The target is a YdhG-like domain-containing protein from Hahellaceae.

Target sequence: MTTERIETLLNDIRSLNEEHFAIADKLRQLALAANPDVAEEVKYGGILFSIAGSPFCGIFSYAKHVSIEFSHGATLPDAECSLAGNGKYRRHLKLHTVEDIESKRVESFIALVSRLVNPLS

Starting nanobody, with each chain numbered sequentially: QVQLVESGGGLVQAGGSLRLSCGASGTFVSLLAVGWYRQASGKQRELVASITSLGITGYADSVKGRFTISRDNAKNTVYLQMNSLKPEDTAVYYCKAIIRSGSSIGHYWGQGTQVTVSS

Folding the sequences together gives this model.
Amino acid sequence: MTTERIETLLNDIRSLNEEHFAIADKLRQLALAANPDVAEEVKYGGILFSIAGSPFCGIFSYAKHVSIEFSHGATLPDAECSLAGNGKYRRHLKLHTVEDIESKRVESFIALVSRLVNPLS
Amino acid sequence: QVQLVESGGGLVQAGGSLRLSCGASGTFVSLLAVGWYRQASGKQRELVASITSLGITGYADSVKGRFTISRDNAKNTVYLQMNSLKPEDTAVYYCKAIIRSGSSIGHYWGQGTQVTVSS
Repeated sequence: MTTERIETLLNDIRSLNEEHFAIADKLRQLALAANPDVAEEVKYGGILFSIAGSPFCGIFSYAKHVSIEFSHGATLPDAECSLAGNGKYRRHLKLHTVEDIESKRVESFIALVSRLVNPLS
Repeated sequence: QVQLVESGGGLVQAGGSLRLSCGASGTFVSLLAVGWYRQASGKQRELVASITSLGITGYADSVKGRFTISRDNAKNTVYLQMNSLKPEDTAVYYCKAIIRSGSSIGHYWGQGTQVTVSS
């Protein structure tokens, strides 16, 4: 049921924008690759990722971009000031192409936030 | 169809070593994140070692310095080298993997392999 809802959401994204699908699919792969215990669920029109009930990031497709939000993004080292957001905890990145995933070092940010909730050291 | 298969369990004396293997079958499959879990009789299953697709590893405190997780992407196989085994390492060991197969990503468990460490 959860996997089916994720695939339905991704297929809906693809029907509207192939580039947004490519971005969302790659981001999902990176989030799931961060830990064997990562859980995923459809919520708020996007995909939320958690370890042991603690959320660490989410993927949201919008009209002009795909966003990845980091639940504890404010605590991350960000020397180049890539992360956006004014809130107490959350930060995000806007992605327009698949190439933005590498150029904005998204995998590194996913790895960092996932470690904040990871029970292993 | 994707399957995970563990091997390498058995009986070993304290101080000994075993190497567990966890292999994925199927065409066009990629192992993403992989973990080794263990469940001793009457205990909850626990994650003892993990490895990401980038090779980043993590270990439970109880096994640090004794167990080493590694991967061979060409063979779609992950290993757990267990050295300096103790009787308290006796458990059924399970691998779990996040696996990409074509357009799908799924969560897969092996059936488990028994490790028994005698005094």

Every structure and binding outcome here is computed, and none has been measured.

## Step 1: Gly58

Arginine in place of the binder's Gly58 is worth a look, because it sharply impairs predicted binding. This CDR2 glycine only grazes the target's Leu120 and Ser121. Arginine packs against target Leu120 and Arg115, bringing two positive charges together, which probably costs more than the packing gains. The binder also loses Thr52's contact with target Ala34 and Lys64's hydrogen bond to target Ser121. The starting design remains the baseline.

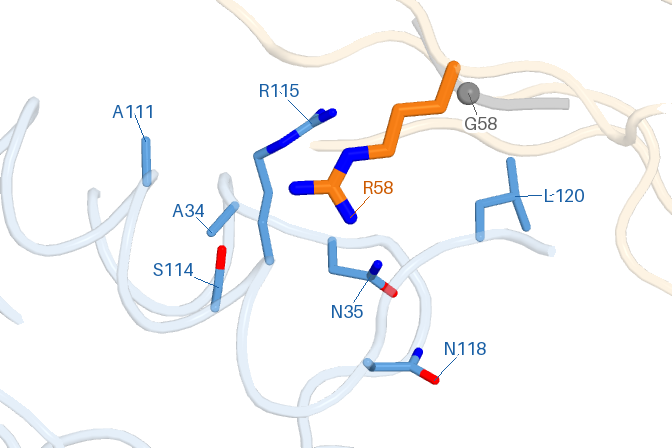
Arginine (orange) in place of Gly58 (gray), with target residues including Arg115 and Leu120 in blue. Each close-up shows one of several predicted models, with close polar atoms joined by dashes; the description keeps to bonds found in a majority of the models.

## Step 2: Gly58 and Arg100

Here serines in place of the binder's Gly58 and Arg100 are examined. Predicted binding is greatly diminished. In the baseline, Arg100 in CDR3 forms a salt bridge with Asp25 and a hydrogen bond with Gln29 on a target helix. Serine has neither the reach nor the charge to do the same. That is the likelier cause, but the variant has no reliable pose and the replacements cannot be separated. Neither is kept.

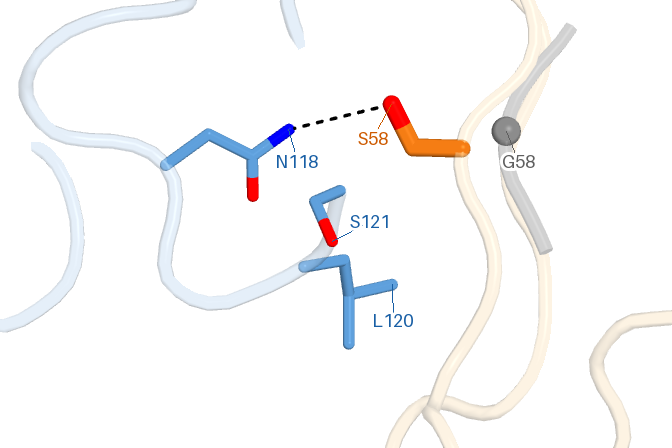
Serine in place of Gly58, with target Asn118, Leu120 and Ser121.

## Step 3: Tyr59 and Arg100

With phenylalanine in place of the binder's Tyr59 and alanine in place of its Arg100, predicted affinity trails the baseline's by a wide margin. Tyr59, in CDR2, hydrogen-bonds to target Ser121 backbone to backbone, which phenylalanine could in principle do too. Alanine cannot form the salt bridge to target Asp25, so suspicion again falls on position 100, though there is no dependable model of the complex to check.

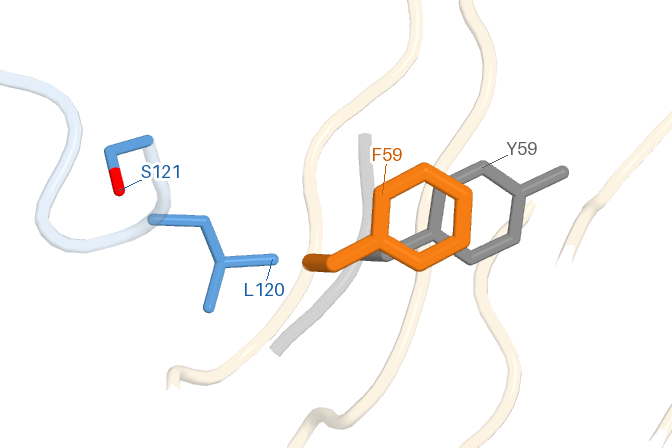
Phenylalanine in place of Tyr59, with target Leu120 and Ser121.

## Step 4: Tyr59 and Arg100

Isoleucine in place of the binder's Tyr59, with phenylalanine in place of its Arg100: a far worse binder in the prediction. No convincing arrangement of the two chains emerges. Phenylalanine supplies bulk at position 100 but nothing polar for target Asp25 and Gln29, which suggests that size is not enough there. The isoleucine may also contribute.

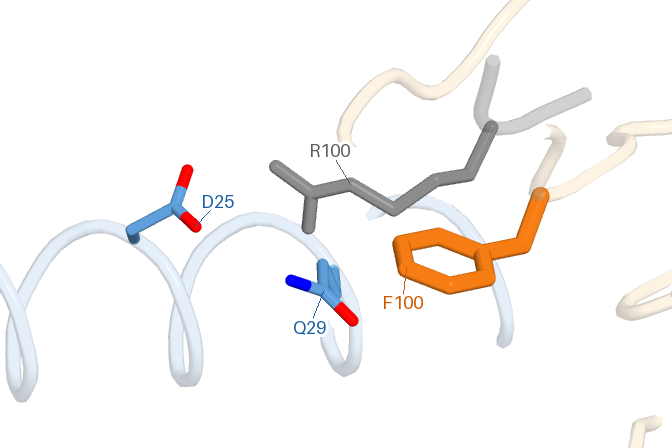
Phenylalanine in place of Arg100, with target Asp25 and Gln29.

## Step 5: Ala33

The variant with phenylalanine in place of the binder's Ala33 is predicted to bind much less tightly than the baseline. This CDR1 alanine nestles against the target's own Ala33, Asn35 and Pro36, where a helix gives way to a loop. The variant cannot be placed with confidence, presumably because a ring does not fit a space suited to a methyl group.

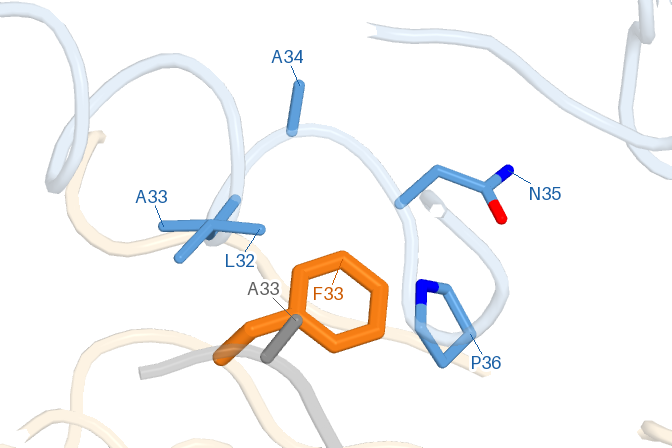
Phenylalanine in place of binder Ala33, with target residues Leu32 through Pro36.

## Step 6: Ile98

According to the prediction, tryptophan in place of its Ile98 makes the binder better at holding the target. The isoleucine, in CDR3, rests on target Leu32 and Pro36. Tryptophan keeps both contacts, extends to target Glu40 and hydrogen-bonds to the backbone of target Val38. An indole seems well suited here, offering a broad nonpolar face along with an NH donor.

Elsewhere, binder Ser53 gains a backbone-to-backbone hydrogen bond with target Ala33, and binder His107 takes over from Lys96 in bonding to the backbone of target Pro36. This variant becomes the baseline.

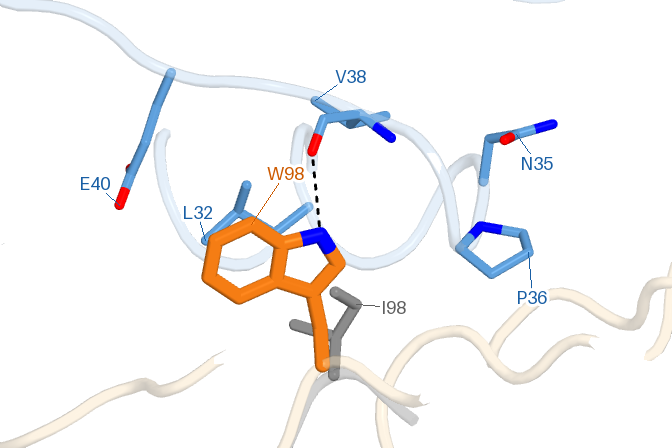
Tryptophan in place of Ile98, with target Leu32, Pro36, Val38 and Glu40.

## Step 7: Gly35

Leucine in place of the binder's Gly35 deserves a look, because it severely impairs modelled binding. The glycine, in CDR1, just brushes target Pro36. Such light contact might suggest a cavity to fill, but the leucine variant finds no credible pose, so there is probably little spare room.

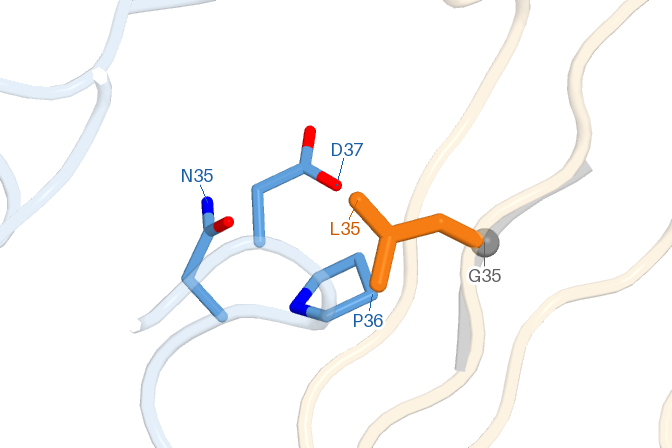
Leucine in place of Gly35, laid onto the earlier pose beside target Asn35, Pro36 and Asp37.

## Step 8: Ile56 and Gly58

Here lysine in place of the binder's Ile56 and serine in place of its Gly58 are examined together. Predicted binding is enhanced. Neither isoleucine nor lysine at position 56 makes a lasting contact with the target. At position 58, glycine skims target Leu120, while serine lightly touches Asn118 as well. These small differences do not explain the gain, and neither CDR2 replacement can be credited alone. Both pass into the baseline.

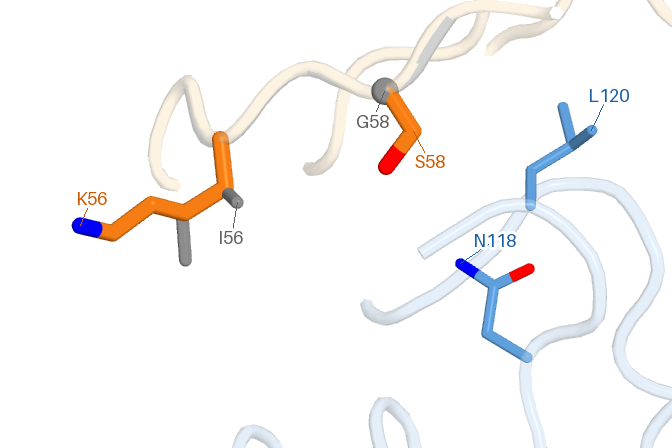
Lysine in place of Ile56 and serine in place of Gly58, with target Asn118 and Leu120.

## Step 9: Ile105

The predicted affinity conferred by serine in place of the binder's Ile105 falls far short of the baseline's. This CDR3 isoleucine lies across Arg28, Gln29 and Leu32 on a target helix. A small, polar serine would leave much of that surface uncovered, which plausibly explains why the variant has no well-defined binding mode.

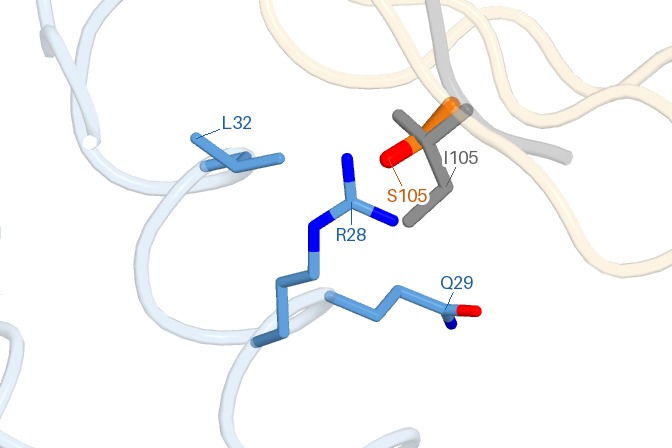
Serine in place of Ile105, laid onto the earlier pose beside target Arg28, Gln29 and Leu32.

## Step 10: Gly35

Arginine in place of the binder's Gly35: a much poorer binder, as computed. Glycine's slight contact is with target Pro36, and one might expect arginine to pair with the adjacent Asp37. No trustworthy complex results, however. As with leucine, lack of space is the likely obstacle, whatever the charge.

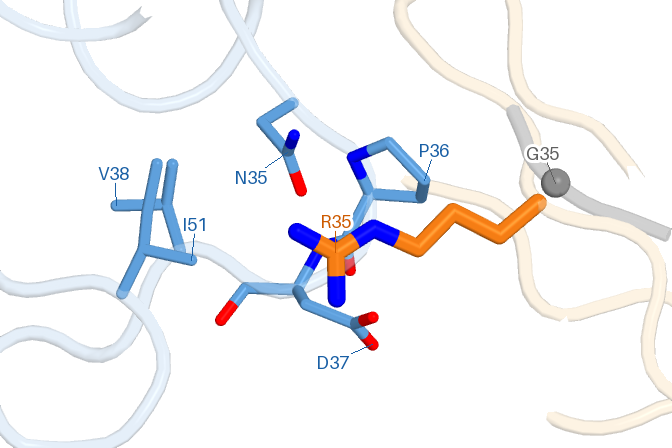
Arginine in place of Gly35, laid onto the earlier pose with target Asn35 through Val38 and Ile51.

## Step 11: Ala33

With asparagine in place of the binder's Ala33, the modelled complex holds together far less tightly than the baseline. Alanine's snug fit against target Ala33, Asn35 and Pro36 gives way to an uncertain pose. Asparagine is much smaller than phenylalanine, so even modest extra bulk may be too much, and burying its amide could add to the cost.

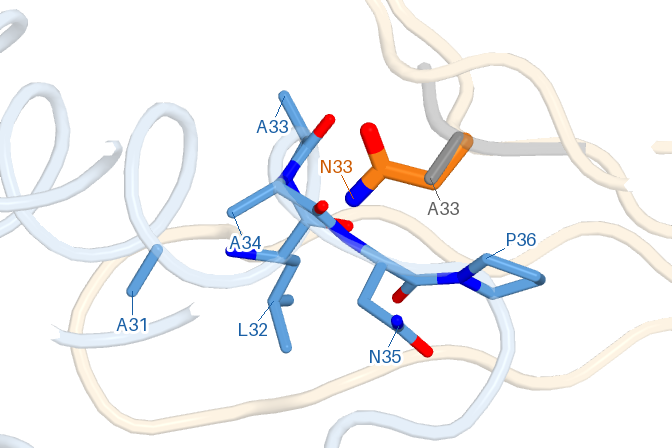
Asparagine in place of binder Ala33, laid onto the earlier pose with target Ala31 through Pro36.

## Step 12: Ser50

According to the prediction, phenylalanine in place of its Ser50 makes the binder much worse at holding the target. This CDR2 serine sits against target Pro36, which binder Ala33, Gly35 and Trp98 also border. The variant cannot be positioned reliably, and the ring probably takes up room that the proline needs.

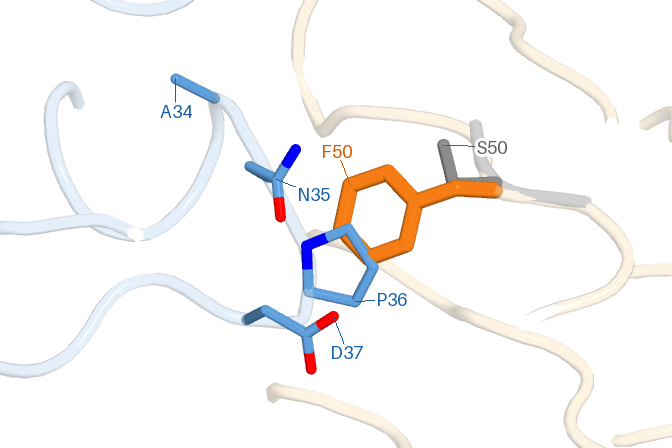
Phenylalanine in place of Ser50, laid onto the earlier pose with target Ala34 through Asp37.

## Step 13: Ser58

Leucine in place of the binder's Ser58 merits a look, because it greatly weakens predicted binding. Serine makes only glancing contact with target Asn118 and Leu120. Leucine packs against target Leu120 and Ser121, but the backbone hydrogen bond between binder Ser53 and target Ala33 disappears. As with arginine here, local packing comes with a loss elsewhere in CDR2, suggesting that a large side chain shifts the loop.

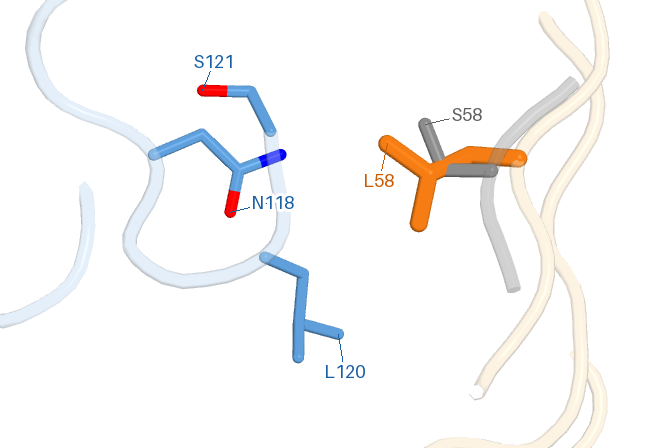
Leucine in place of Ser58, with target Asn118, Leu120 and Ser121.

## Step 14: Tyr59

Here serine in place of the binder's Tyr59 is examined. Predicted binding is essentially unaffected. In the current baseline the tyrosine only grazes target Leu120, and serine makes no persistent contact, so the ring appears to contribute little. The baseline retains Tyr59.

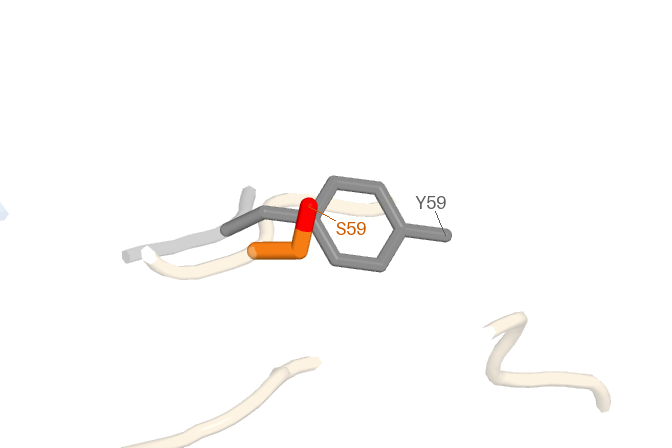
Serine in place of Tyr59, with no target residue close enough to be drawn.

## Step 15: Gly35

The computed affinity with methionine in place of the binder's Gly35 lies far below the baseline's. Methionine is unbranched and flexible, and often adapts to spaces that leucine cannot. Yet it too leaves the pose unresolved, strengthening the inference that target Pro36 needs the clearance glycine gives it.

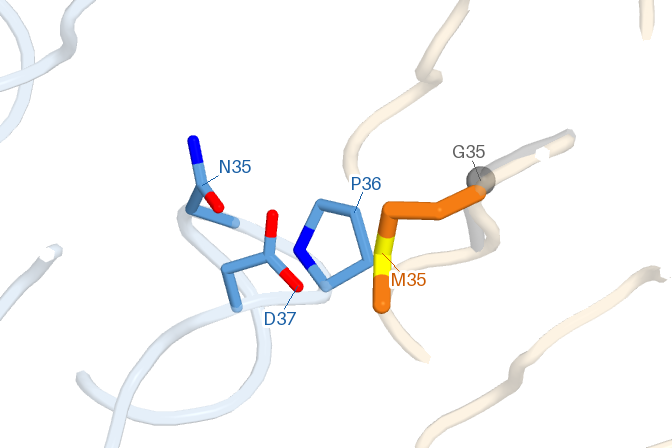
Methionine in place of Gly35, laid onto the earlier pose beside target Asn35, Pro36 and Asp37.

## Step 16: Arg100

Serine in place of the binder's Arg100: a far weaker binder by prediction. This time position 100 changes alone. Removing the side chain that engages target Asp25 and Gln29 is enough to leave no dependable pose. Its loss could therefore account for steps 2 to 4 without any harm from the accompanying replacements.

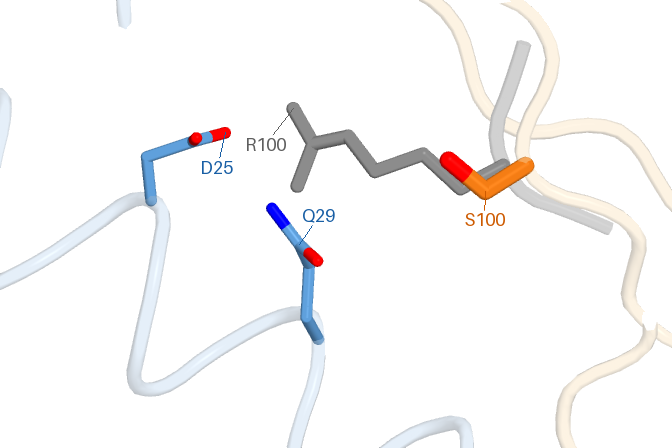
Serine in place of Arg100, with target Asp25 and Gln29.

## Step 17: Gly35

The variant with proline in place of the binder's Gly35 is expected to bind much less tightly than the baseline. Although compact, proline still adds bulk where glycine lightly meets target Pro36. It also restricts the backbone and removes an amide hydrogen, so it may distort the nanobody itself. Without a reliable model of the complex, these causes cannot be told apart.

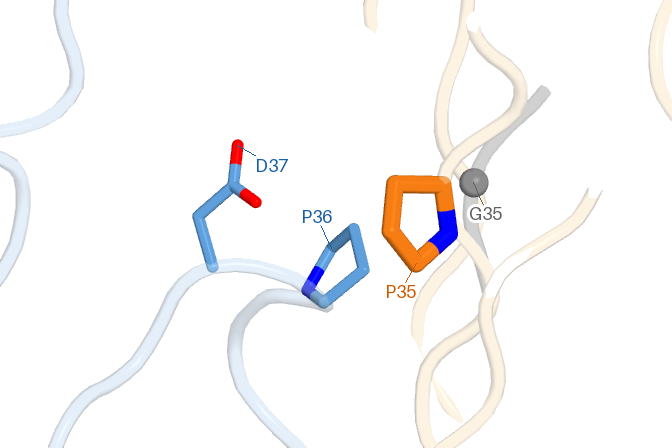
Proline in place of Gly35, laid onto the earlier pose beside target Pro36 and Asp37.

## Step 18: Trp98

In the prediction, isoleucine in place of its Trp98 leaves the binder far worse at holding the target. This reversal keeps the packing against target Leu32 and Pro36 but gives up the Glu40 contact and the Val38 hydrogen bond. Binder Ser53 and His107 lose their hydrogen bonds too, while Lys96 regains its bond to target Pro36. The changes mirror step 6, supporting the idea that tryptophan seats the wider interface. Trp98 stays.

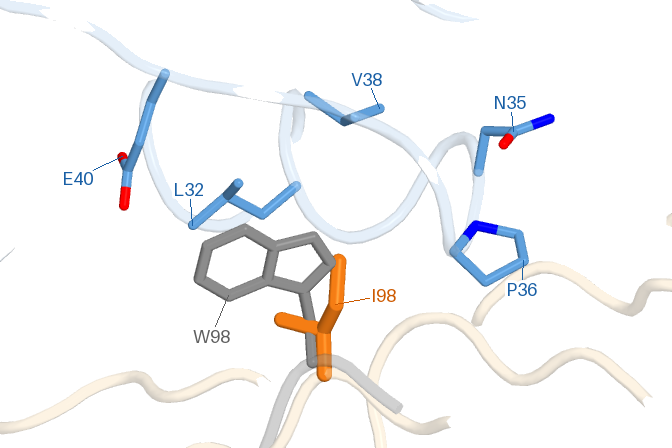
Isoleucine in place of Trp98, with target Leu32, Pro36, Val38 and Glu40.

## Step 19: Thr52

Serine in place of the binder's Thr52 is worth a look, because it improves predicted binding. Either residue at this CDR2 position packs against target Ala34. Losing a methyl group may ease a close fit, but the contacts themselves do not explain the gain. The replacement is kept.

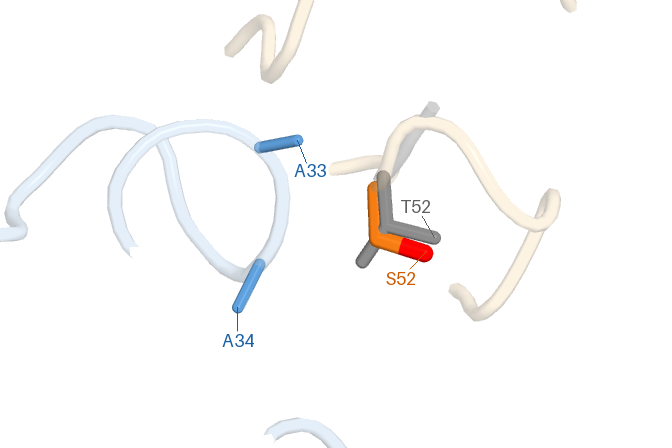
Serine in place of Thr52, with target Ala33 and Ala34.

## What the target wants from a binder

The best design carries Ser52, Lys56, Ser58 and Trp98. It is predicted to bind far better than the starting nanobody, and its interface is modelled with confidence.

Final sequence: QVQLVESGGGLVQAGGSLRLSCGASGTFVSLLAVGWYRQASGKQRELVASISSLGKTSYADSVKGRFTISRDNAKNTVYLQMNSLKPEDTAVYYCKAWIRSGSSIGHYWGQGTQVTVSS

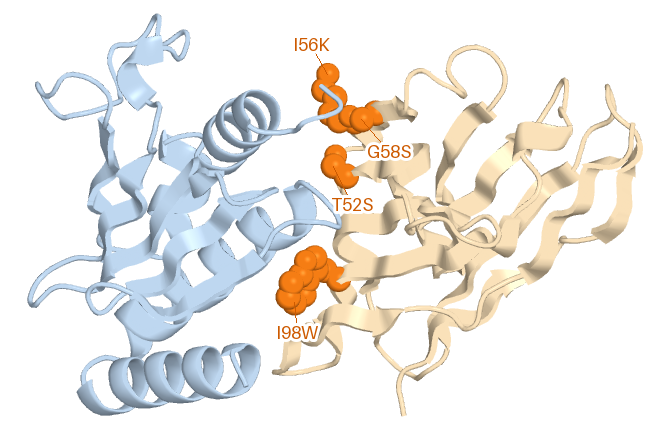
The final complex, with the target pale blue, the binder pale orange and the side chains that differ from the start as orange spheres.

The predictions favor three substantial side chains in the binder's CDR3. Tryptophan at 98 covers target Leu32, Pro36 and Glu40 and hydrogen-bonds to the Val38 backbone. Arginine at 100 supplies reach and positive charge for target Asp25 and Gln29. Isoleucine at 105 provides nonpolar packing along the same helix. Shrinking any of them, in the ways tried, carries a large predicted cost.

Around target Pro36, the predictions favor small binder residues: alanine at 33, glycine at 35 and serine at 50. Binder Tyr37 and Lys96 hold the neighbouring target Asp37 through a hydrogen bond and a salt bridge, though neither is varied here.

In the binder's CDR2, serine is preferred to threonine at 52, and Lys56 and Ser58 are favored as a pair. In the final model, Ser58 hydrogen-bonds to target Asn118 and rests against Leu120. Position 59 appears not to need its ring.

Above all, the predictions argue against adding bulk at binder positions 33, 35, 50 and 58, and probably against placing a positive charge beside target Arg115. On this surface, a light contact is a poor guide to whether there is room for a larger side chain.